The binder, a 125-residue nanobody, covers a surface of the 2,3-diphosphoglycerate-dependent phosphoglycerate mutase from Lactobacillales that is formed by a helix bearing acidic and hydrophobic side chains, together with neighbouring strands and loops. All structures and binding effects described here are computed predictions, not measurements.

Target sequence: MKKWYLMRHGQTDYNRRRCFYGSHDVSINEQGQKDAKQLQLLMQEYPVDVIYTSCLKRTQETAQLAYPDRQIQSIGDFDERGFGQWEGLTADEIQAAFPEVWQAWLGAPFEVTPPEAEVFSDFQARVWTATDCLLDSADESMALVAHLGVLRLIYQHLVDGEAVFWNIDVPQGRVLLLEERDQTWQATLL

Starting binder sequence: QVQLQESGGGLVQPGGSLRLSCAASGFTISDYVMSWVRQAPGEGREWVSYITKYRGRTYYADSVKGRFTIARDNVKNTLYLLMDSLKSDDTAVYYCARMSFQLIDHRLQLVPDVWGQGTQVTVSS

A model of the two together, with the target as the first chain:
């Protein structure tokens, strides 16, 4: 029986400003530090064998605050989707600078690739491959501090392949527990 | 003591079939990713197939896909490789391996941690 504790990194200023971003390696802000401390308090009841992050600073910073006395291991395949030329821009700024691509993306967000961005199917493939590798690891319980796009893909892969990507949420400061029993996964928001 | 012992190799004609066996002792094969790897004369080792711990999913190298089948018998604690439609290019020593995942340079990698001694398969007319 496996227990996976999934957490989103703490807030950054790009989140506060509602910017698109993935590969820009920004730090968590003051609210993000509070989010991480909330995770620390919540996870005191839930010991884990190993703690993973992505290779992006905001996940490492969040994990270091949530687990101050533990070793953290970073997995590059759990980095957020790169958004290329849209990085650091709000929806209004993207619409003004890239009106045709923006309109096309709104109609088909998984098929249309923003300029210089990671192709969505490549993002999905690397996250799902890394997820499968962790399923076969010896660890029975783990914590993962990652990004909302990554956590949505993990949820679809393990829990519900028919779930609508945009409807899956892991709020900052909260923990999504995935539990496996008899090859069936259950999700609980802690 | 952890051990893997292969058997079932031999001489077979092109188009023929063989079943390789790998008896495991000292551990339960369903608790690990298990694999077959082969080494042709004068070549490096080539992975052939593996079966996952979780849900027993099977994966094959393109060179053997559709012709080879990996399977495990948890009661006998034995891994199998069923080889059909054998070609001369399949001539090799076949090894059974127990695999583990390691995080190296921020990438998850599948690495053998126990090897068998190998069994010779020769496909010749």
């Amino acid at each position: 029986m496996k227990k996976w504790y999934l957490m989103r990194h703490g807030q950054t200023d790009y989140n506060r400003r509602r910017c698109f971003y993935g590969s820009h390696d920004v730090s968590i802000n003051e609210q993000g530090q509070k989010d991480a401390k909330q995770l620390q308090l919540l996870m005191q009841e839930y010991p884990v064998d190993v703690i993973y992050t992505s290779c992006l600073k905001r996940t490492q910073e969040t994990a270091q605050l949530a687990y101050p006395d533990r070793q953290i291991q970073s997995i590059g395949d759990f980095d957020e989707r790169g958004f290329g030329q849209w990085e650091g821009l709000t929806a209004d700024e993207i619409q003004a600078a890239f009106p045709e691509v923006w309109q096309a993306w709104l109609g088909a967000p998984f098929e249309v690739t923003p300029p210089e961005a990671e192709v969505f199917s490549d993002f999905q493939a690397r996250v799902w491959t890394a997820t499968d590798c962790l399923l076969d690891s010896a660890d029975e319980s783990m914590a993962l501090v990652a990004h909302l796009g990554v956590l949505r893909l993990i949820y679809q892969h393990l829990v519900d392949g028919e779930a609508v990507f945009w409807n899956i949420d892991v709020p900052q400061g909260r923990v999504l527990l995935l539990e496996e029993r008899d090859q069936t996964w259950q999700a609980t928001l802690l | 003591q952890v051990q893997l012992q292969e058997s079932g190799g031999g001489l077979v004609q092109p188009g023929g079939s063989l079943r390789l066996s790998c008896a495991a002792s000292g551990f339960t094969i369903s608790d690990y990713v298990m694999s077959w790897v082969r080494q042709a004369p004068g070549e490096g080792r080539e992975w052939v197939s593996y079966i996952t711990k979780y849900r027993g999913r099977t994966y094959y190298a393109d060179s053997v896909k559709g012709r080879f089948t990996i399977a495990r018998d948890n009661v006998k604690n034995t891994l199998y490789l069923l080889m059909d439609s054998l070609k001369s290019d399949d001539t090799a020593v076949y090894y059974c391996a127990r695999m583990s995942f390691q995080l190296i340079d921020h990438r998850l990698q599948l690495v053998p941690d126990v090897w068998g001694q190998g069994t010779q398969v020769t496909v010749s007319s």

Residues are numbered sequentially along each chain, not by an antibody scheme. In the starting model, binder V33 (CDR1), T52, K53 and Y54 (CDR2) and F101 (CDR3) gather around target D136 on the helix, while binder R57 forms a salt bridge with target D132. Further along CDR3, L103, H106 and R107 meet the target stretch from Q73 to D77, and binder L108 lies between target I75 and the helix.

## Design 1: R107Y

The R107Y variant seems, in the prediction, to bind about as strongly as the running best, so the starting design stays. Tyrosine trades the arginine's salt bridge with target D77 for packing against target G76. Binder L108 gains a backbone hydrogen bond to D77, while some CDR1 and CDR2 contacts with target D136 and E180 lapse. The salt bridge appears replaceable.

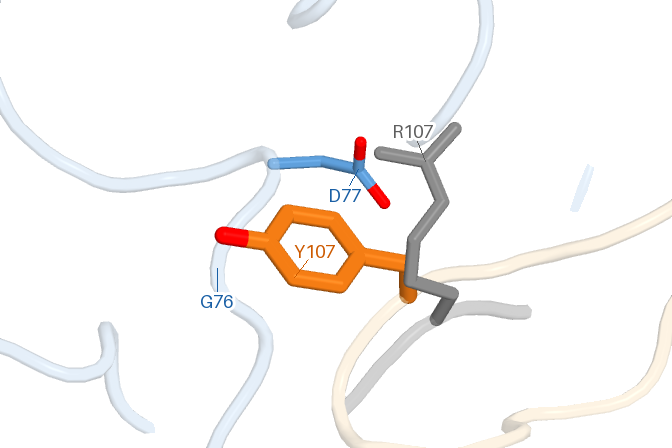
R107Y beside target G76 and D77, with the old side chain in gray, the new one in orange and target residues in blue. Here and below, any dashes link polar atoms that lie close in one sampled model; the discussion ignores those that don't recur across predictions.

## Design 2: L103Y

The L103Y variant is predicted to bind less tightly than the running best and is not kept. This CDR3 leucine rests against target strand residues Q73 and I75. The larger tyrosine may fit poorly there, but the variant cannot be placed reliably, so its contacts are unknown.

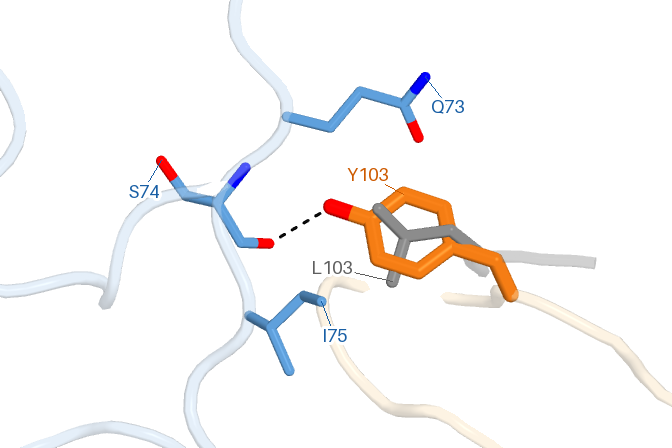
L103Y with target Q73, S74 and I75.

## Design 3: H106Y

H106Y is expected to give a worse binder and is set aside. The histidine lies against target C55 and S74, hydrogen-bonds to the S74 backbone, and pairs its own backbone with that of target G76. The variant has no dependable modelled position, which leaves crowding by the longer side chain as a conjecture.

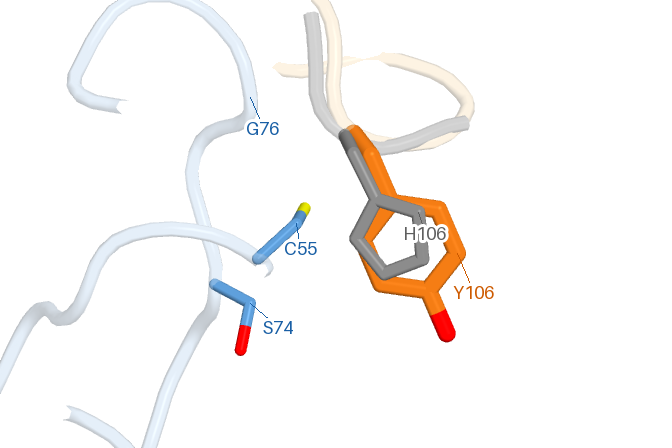
H106Y with target C55, S74 and G76.

## Design 4: K53E

K53E is a predicted regression from the running best, and lysine stays. Binder K53 presses against target D136 and hydrogen-bonds to it through the backbone. A carboxylate beside that aspartate would plausibly be repelled, although the variant's placement is too uncertain to confirm this.

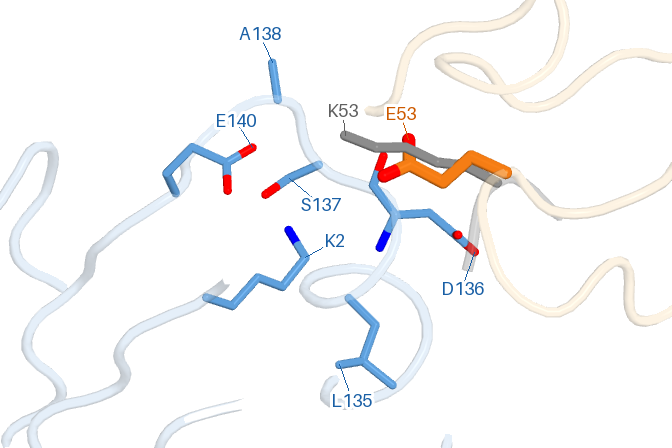
K53E laid onto the earlier design's pose, with target K2, L135, D136, S137, A138 and E140.

## Design 5: V33A

As modelled, the V33A variant seems to bind more strongly than the running best, and it takes that place. Valine in CDR1 packs against target D136, whereas alanine only grazes it. Less contact is favored here, perhaps because trimming a branched hydrophobic group leaves more room for the charged aspartate.

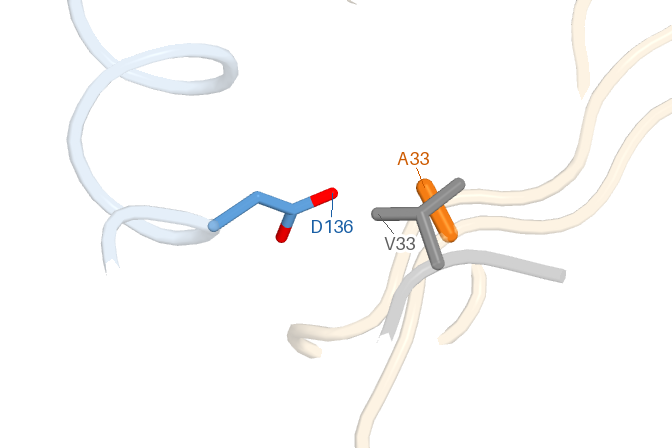
V33A with target D136.

## Design 6: I104E

The I104E variant is computed to bind about as tightly as the running best and is not carried forward. Neither residue keeps up a contact with the target from this CDR3 position, which probably explains why exchanging a hydrophobic side chain for a charged one matters so little.

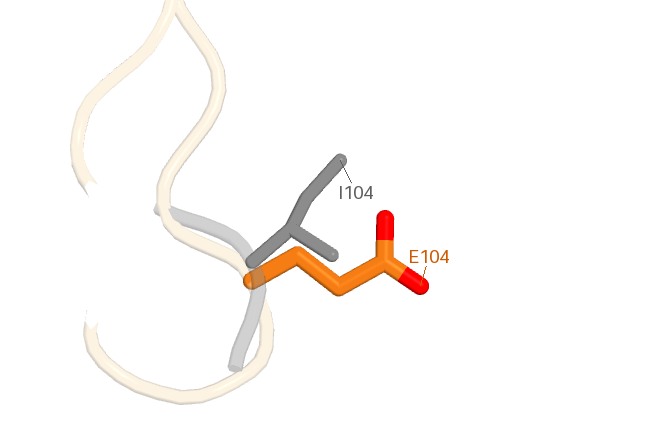
I104E, with no target residue near enough to draw.

## Design 7: M99S

M99S is predicted to give a far better binder and joins V33A in the running best. Neither methionine nor serine has a stable target contact, but the surroundings shift. Relative to the V33A design, binder T52 and F101 gain packing against target D136, and binder K53 gains a hydrogen bond to its backbone, while binder R57 loses one to target H157. A smaller residue at the base of CDR3 may let the loops settle more closely around D136.

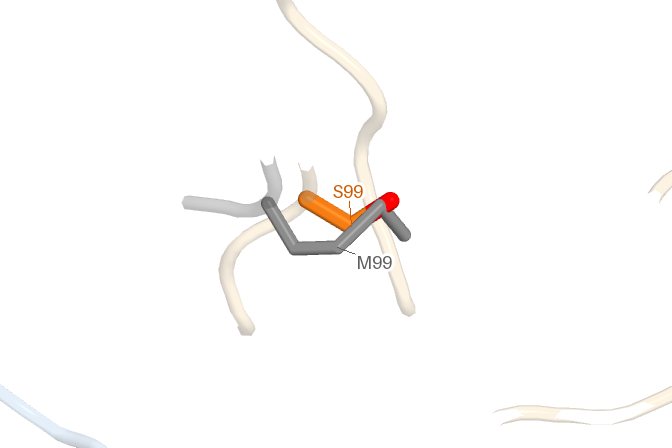
M99S, with no target residue within drawing range.

## Design 8: Y59V

Y59V is a computed step back from the running best and is dropped. In the running best, this CDR2 tyrosine lies against target T129 and D132 and hydrogen-bonds to D132. Valine holds none of these contacts, presumably being too short to reach the helix. Elsewhere, binder R55 gains packing with target Q183, and binder L103 parts from target Y52.

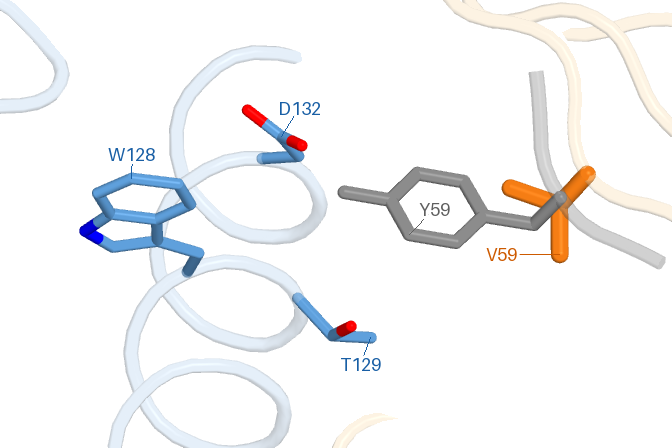
Y59V with target W128, T129 and D132.

## Design 9: S100T

It seems from the prediction that the S100T variant binds about as strongly as the running best, and serine stays. Neither side chain engages the target consistently, so the added methyl group in CDR3 apparently has little to improve or disturb.

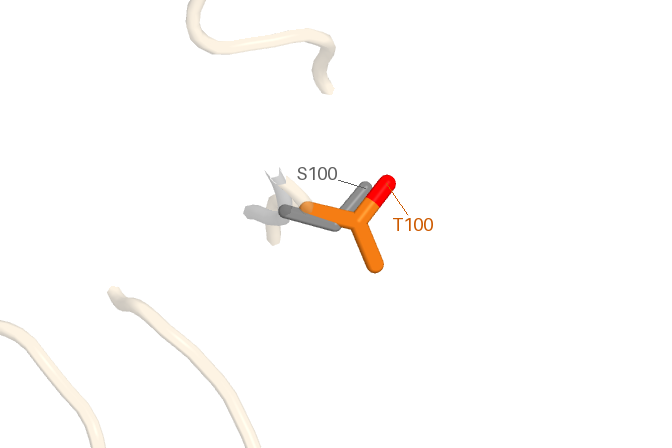
S100T, with no target residue close enough to show.

## Design 10: H106N

The H106N variant is expected to bind about as tightly as the running best, which keeps its histidine. Asparagine preserves the contact with target C55, the hydrogen bond to the target S74 backbone and the backbone pairing with G76. Packing against S74 goes, as does that of binder L103 against target Y52. A compact hydrogen-bond donor appears able to stand in for the ring.

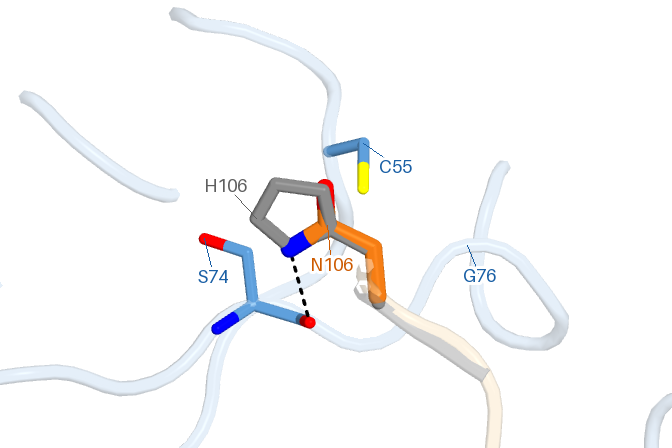
H106N with target C55, S74 and G76.

## Design 11: H106W

H106W is predicted to give a far worse binder and is discarded. Tryptophan still touches target C55 and pairs with the G76 backbone, but it loses both the packing and the hydrogen bond at target S74. Binder F101 also parts from target D136, and binder L103 from target Y52, suggesting that the bulky indole displaces other parts of CDR3.

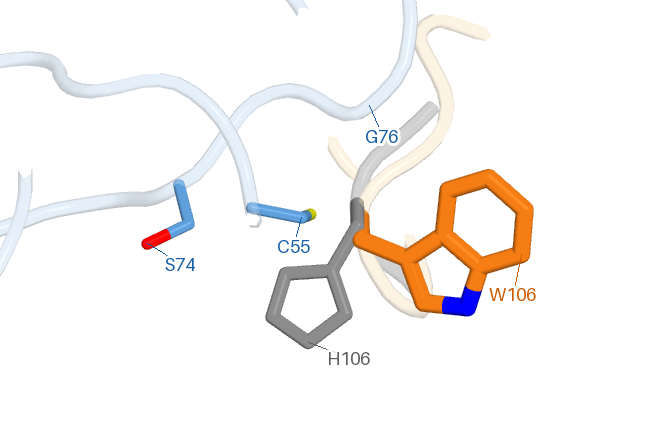
H106W with target C55, S74 and G76.

## Design 12: H106E

H106E is a modelled regression from the running best and is not adopted. Glutamate retains the packing against target C55 and S74 and the backbone pairing with G76, but the hydrogen bond to the S74 backbone disappears, along with the contact of binder F101 with target D136. A likely reason is that a carboxylate, unlike histidine or asparagine, cannot donate a hydrogen bond to a backbone carbonyl.

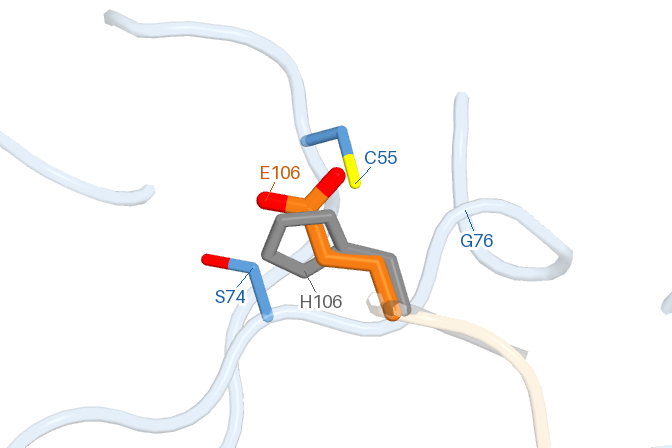
H106E with target C55, S74 and G76.

## Design 13: Y59L

The Y59L variant appears in the computation to bind about as strongly as the running best, so tyrosine remains. Leucine only brushes target T129 and makes no hydrogen bond to target D132, which suggests that this bond is dispensable. Leucine's longer reach or lack of beta branching may separate it from valine, but the contacts do not fully explain the difference.

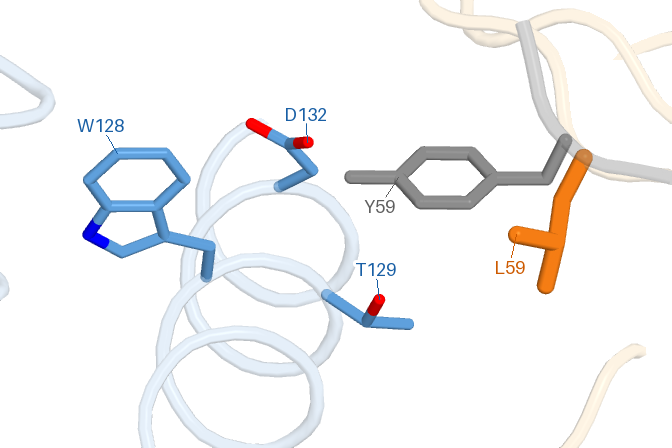
Y59L with target W128, T129 and D132.

## Design 14: A33N

The A33N variant is predicted to bind far less tightly than the running best and is rejected. Asparagine packs against target D136, which alanine scarcely reaches. Meanwhile, binder T52 and F101 lose their packing on that aspartate, and binder Y59 loses its contact with target T129. The larger side chain seems to wedge its neighbours away from the helix.

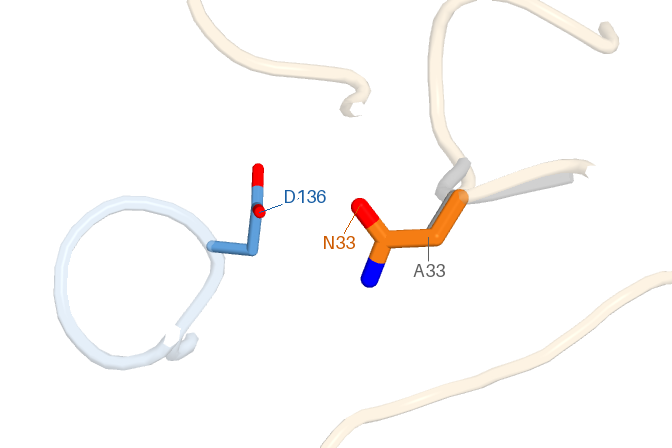
A33N with target D136.

## Design 15: A33S

A33S is expected to give a worse binder, and alanine is retained. Serine adds a hydrogen bond to target D136 with no contact lost elsewhere, so the contacts alone do not account for the result. Burying the hydroxyl may cost more in lost hydration than the new bond returns.

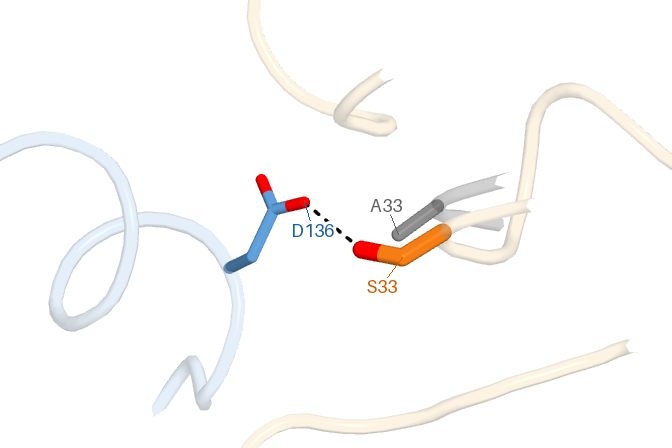
A33S with target D136.

## Design 16: L103Y

L103Y, now made alongside V33A/M99S, is a predicted setback from the running best and is left out. Tyrosine keeps the leucine's contacts with target Q73 and I75, adds packing against S74 and hydrogen-bonds to its backbone, but no longer touches target Y52. Binder H106 loses its packing with S74, and binder L108 its packing with target A130. The ring probably gains its contacts at its neighbours' expense.

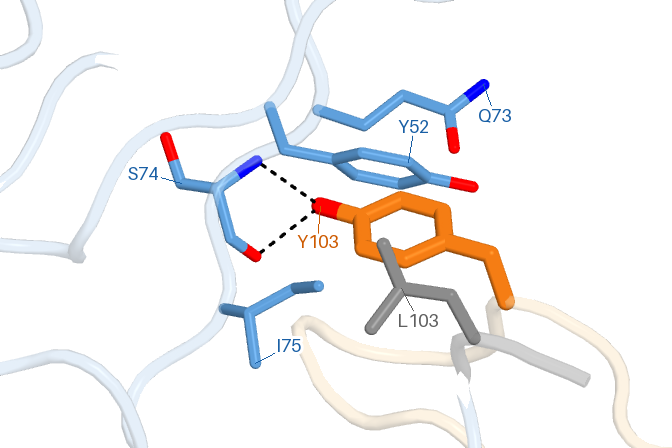
L103Y with target Y52, Q73, S74 and I75.

## Design 17: Q102P

The Q102P variant seems, as computed, to bind more strongly than the running best, and the edit is kept. Neither residue has a lasting target contact, and binder L103 loses its packing with target Y52, so the contacts offer no explanation. Proline restricts the backbone and may hold CDR3 nearer its bound shape.

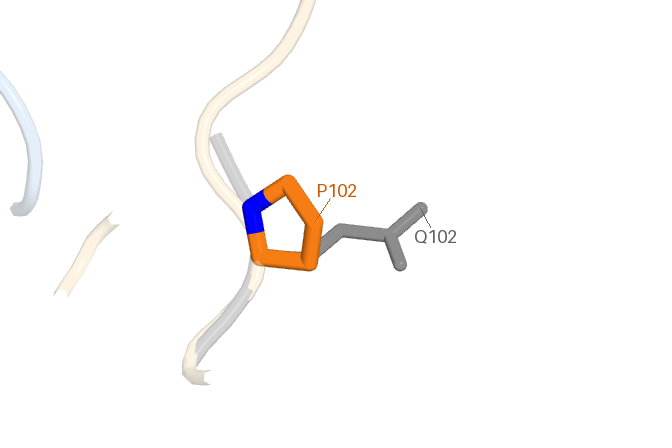
Q102P, with no target residue near enough to draw.

## The resulting binder

The best design overall is V33A/M99S/Q102P. It is predicted to bind far better than the starting design, and its interface is modelled with confidence.

Final sequence: QVQLQESGGGLVQPGGSLRLSCAASGFTISDYAMSWVRQAPGEGREWVSYITKYRGRTYYADSVKGRFTIARDNVKNTLYLLMDSLKSDDTAVYYCARSSFPLIDHRLQLVPDVWGQGTQVTVSS

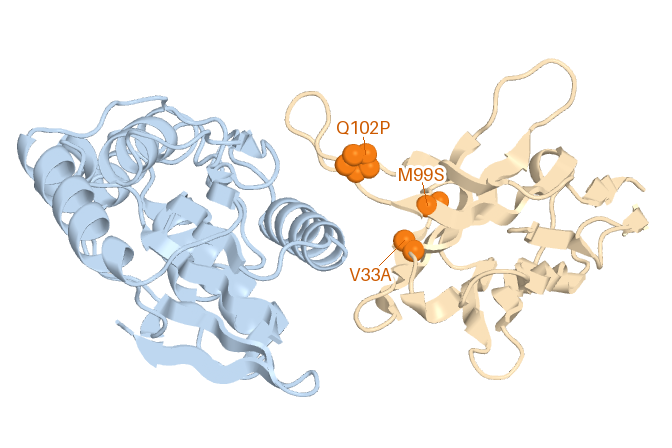
The whole final complex, with the target in pale blue, the binder in pale orange and the side chains of V33A/M99S/Q102P as orange spheres.

The predictions favor a binder that closes around target D136 without crowding it. Binder T52, K53, Y54 and F101 surround that residue, and the aromatic Y54 also reaches target L135, E180 and W185. The positive charge of binder R57 pairs with target D132, and binder R55 hydrogen-bonds to the backbone of target Q183. Binder L108 supplies an aliphatic side chain for the patch of target I75, A130, C133 and L134. Of these positions only 53 is edited, so the roles of the others rest on modelled contacts alone.

Among the residues tried, the favored choices on the binder are alanine at 33, lysine over glutamate at 53, tyrosine or leucine over valine at 59, leucine at 103, and a compact hydrogen-bond donor, histidine or asparagine, at 106. Serine at 99 and proline at 102 help without steady target contact, probably by shaping the loops, while positions 100, 104 and 107 tolerate the edits made there.

The predictions disfavor larger or polar residues at binder position 33, glutamate at 53 or 106, and large aromatic rings at 103 or 106. On this surface, an added contact or hydrogen bond does not ensure better predicted binding, and the gains appear to come from helping the existing contact residues fit.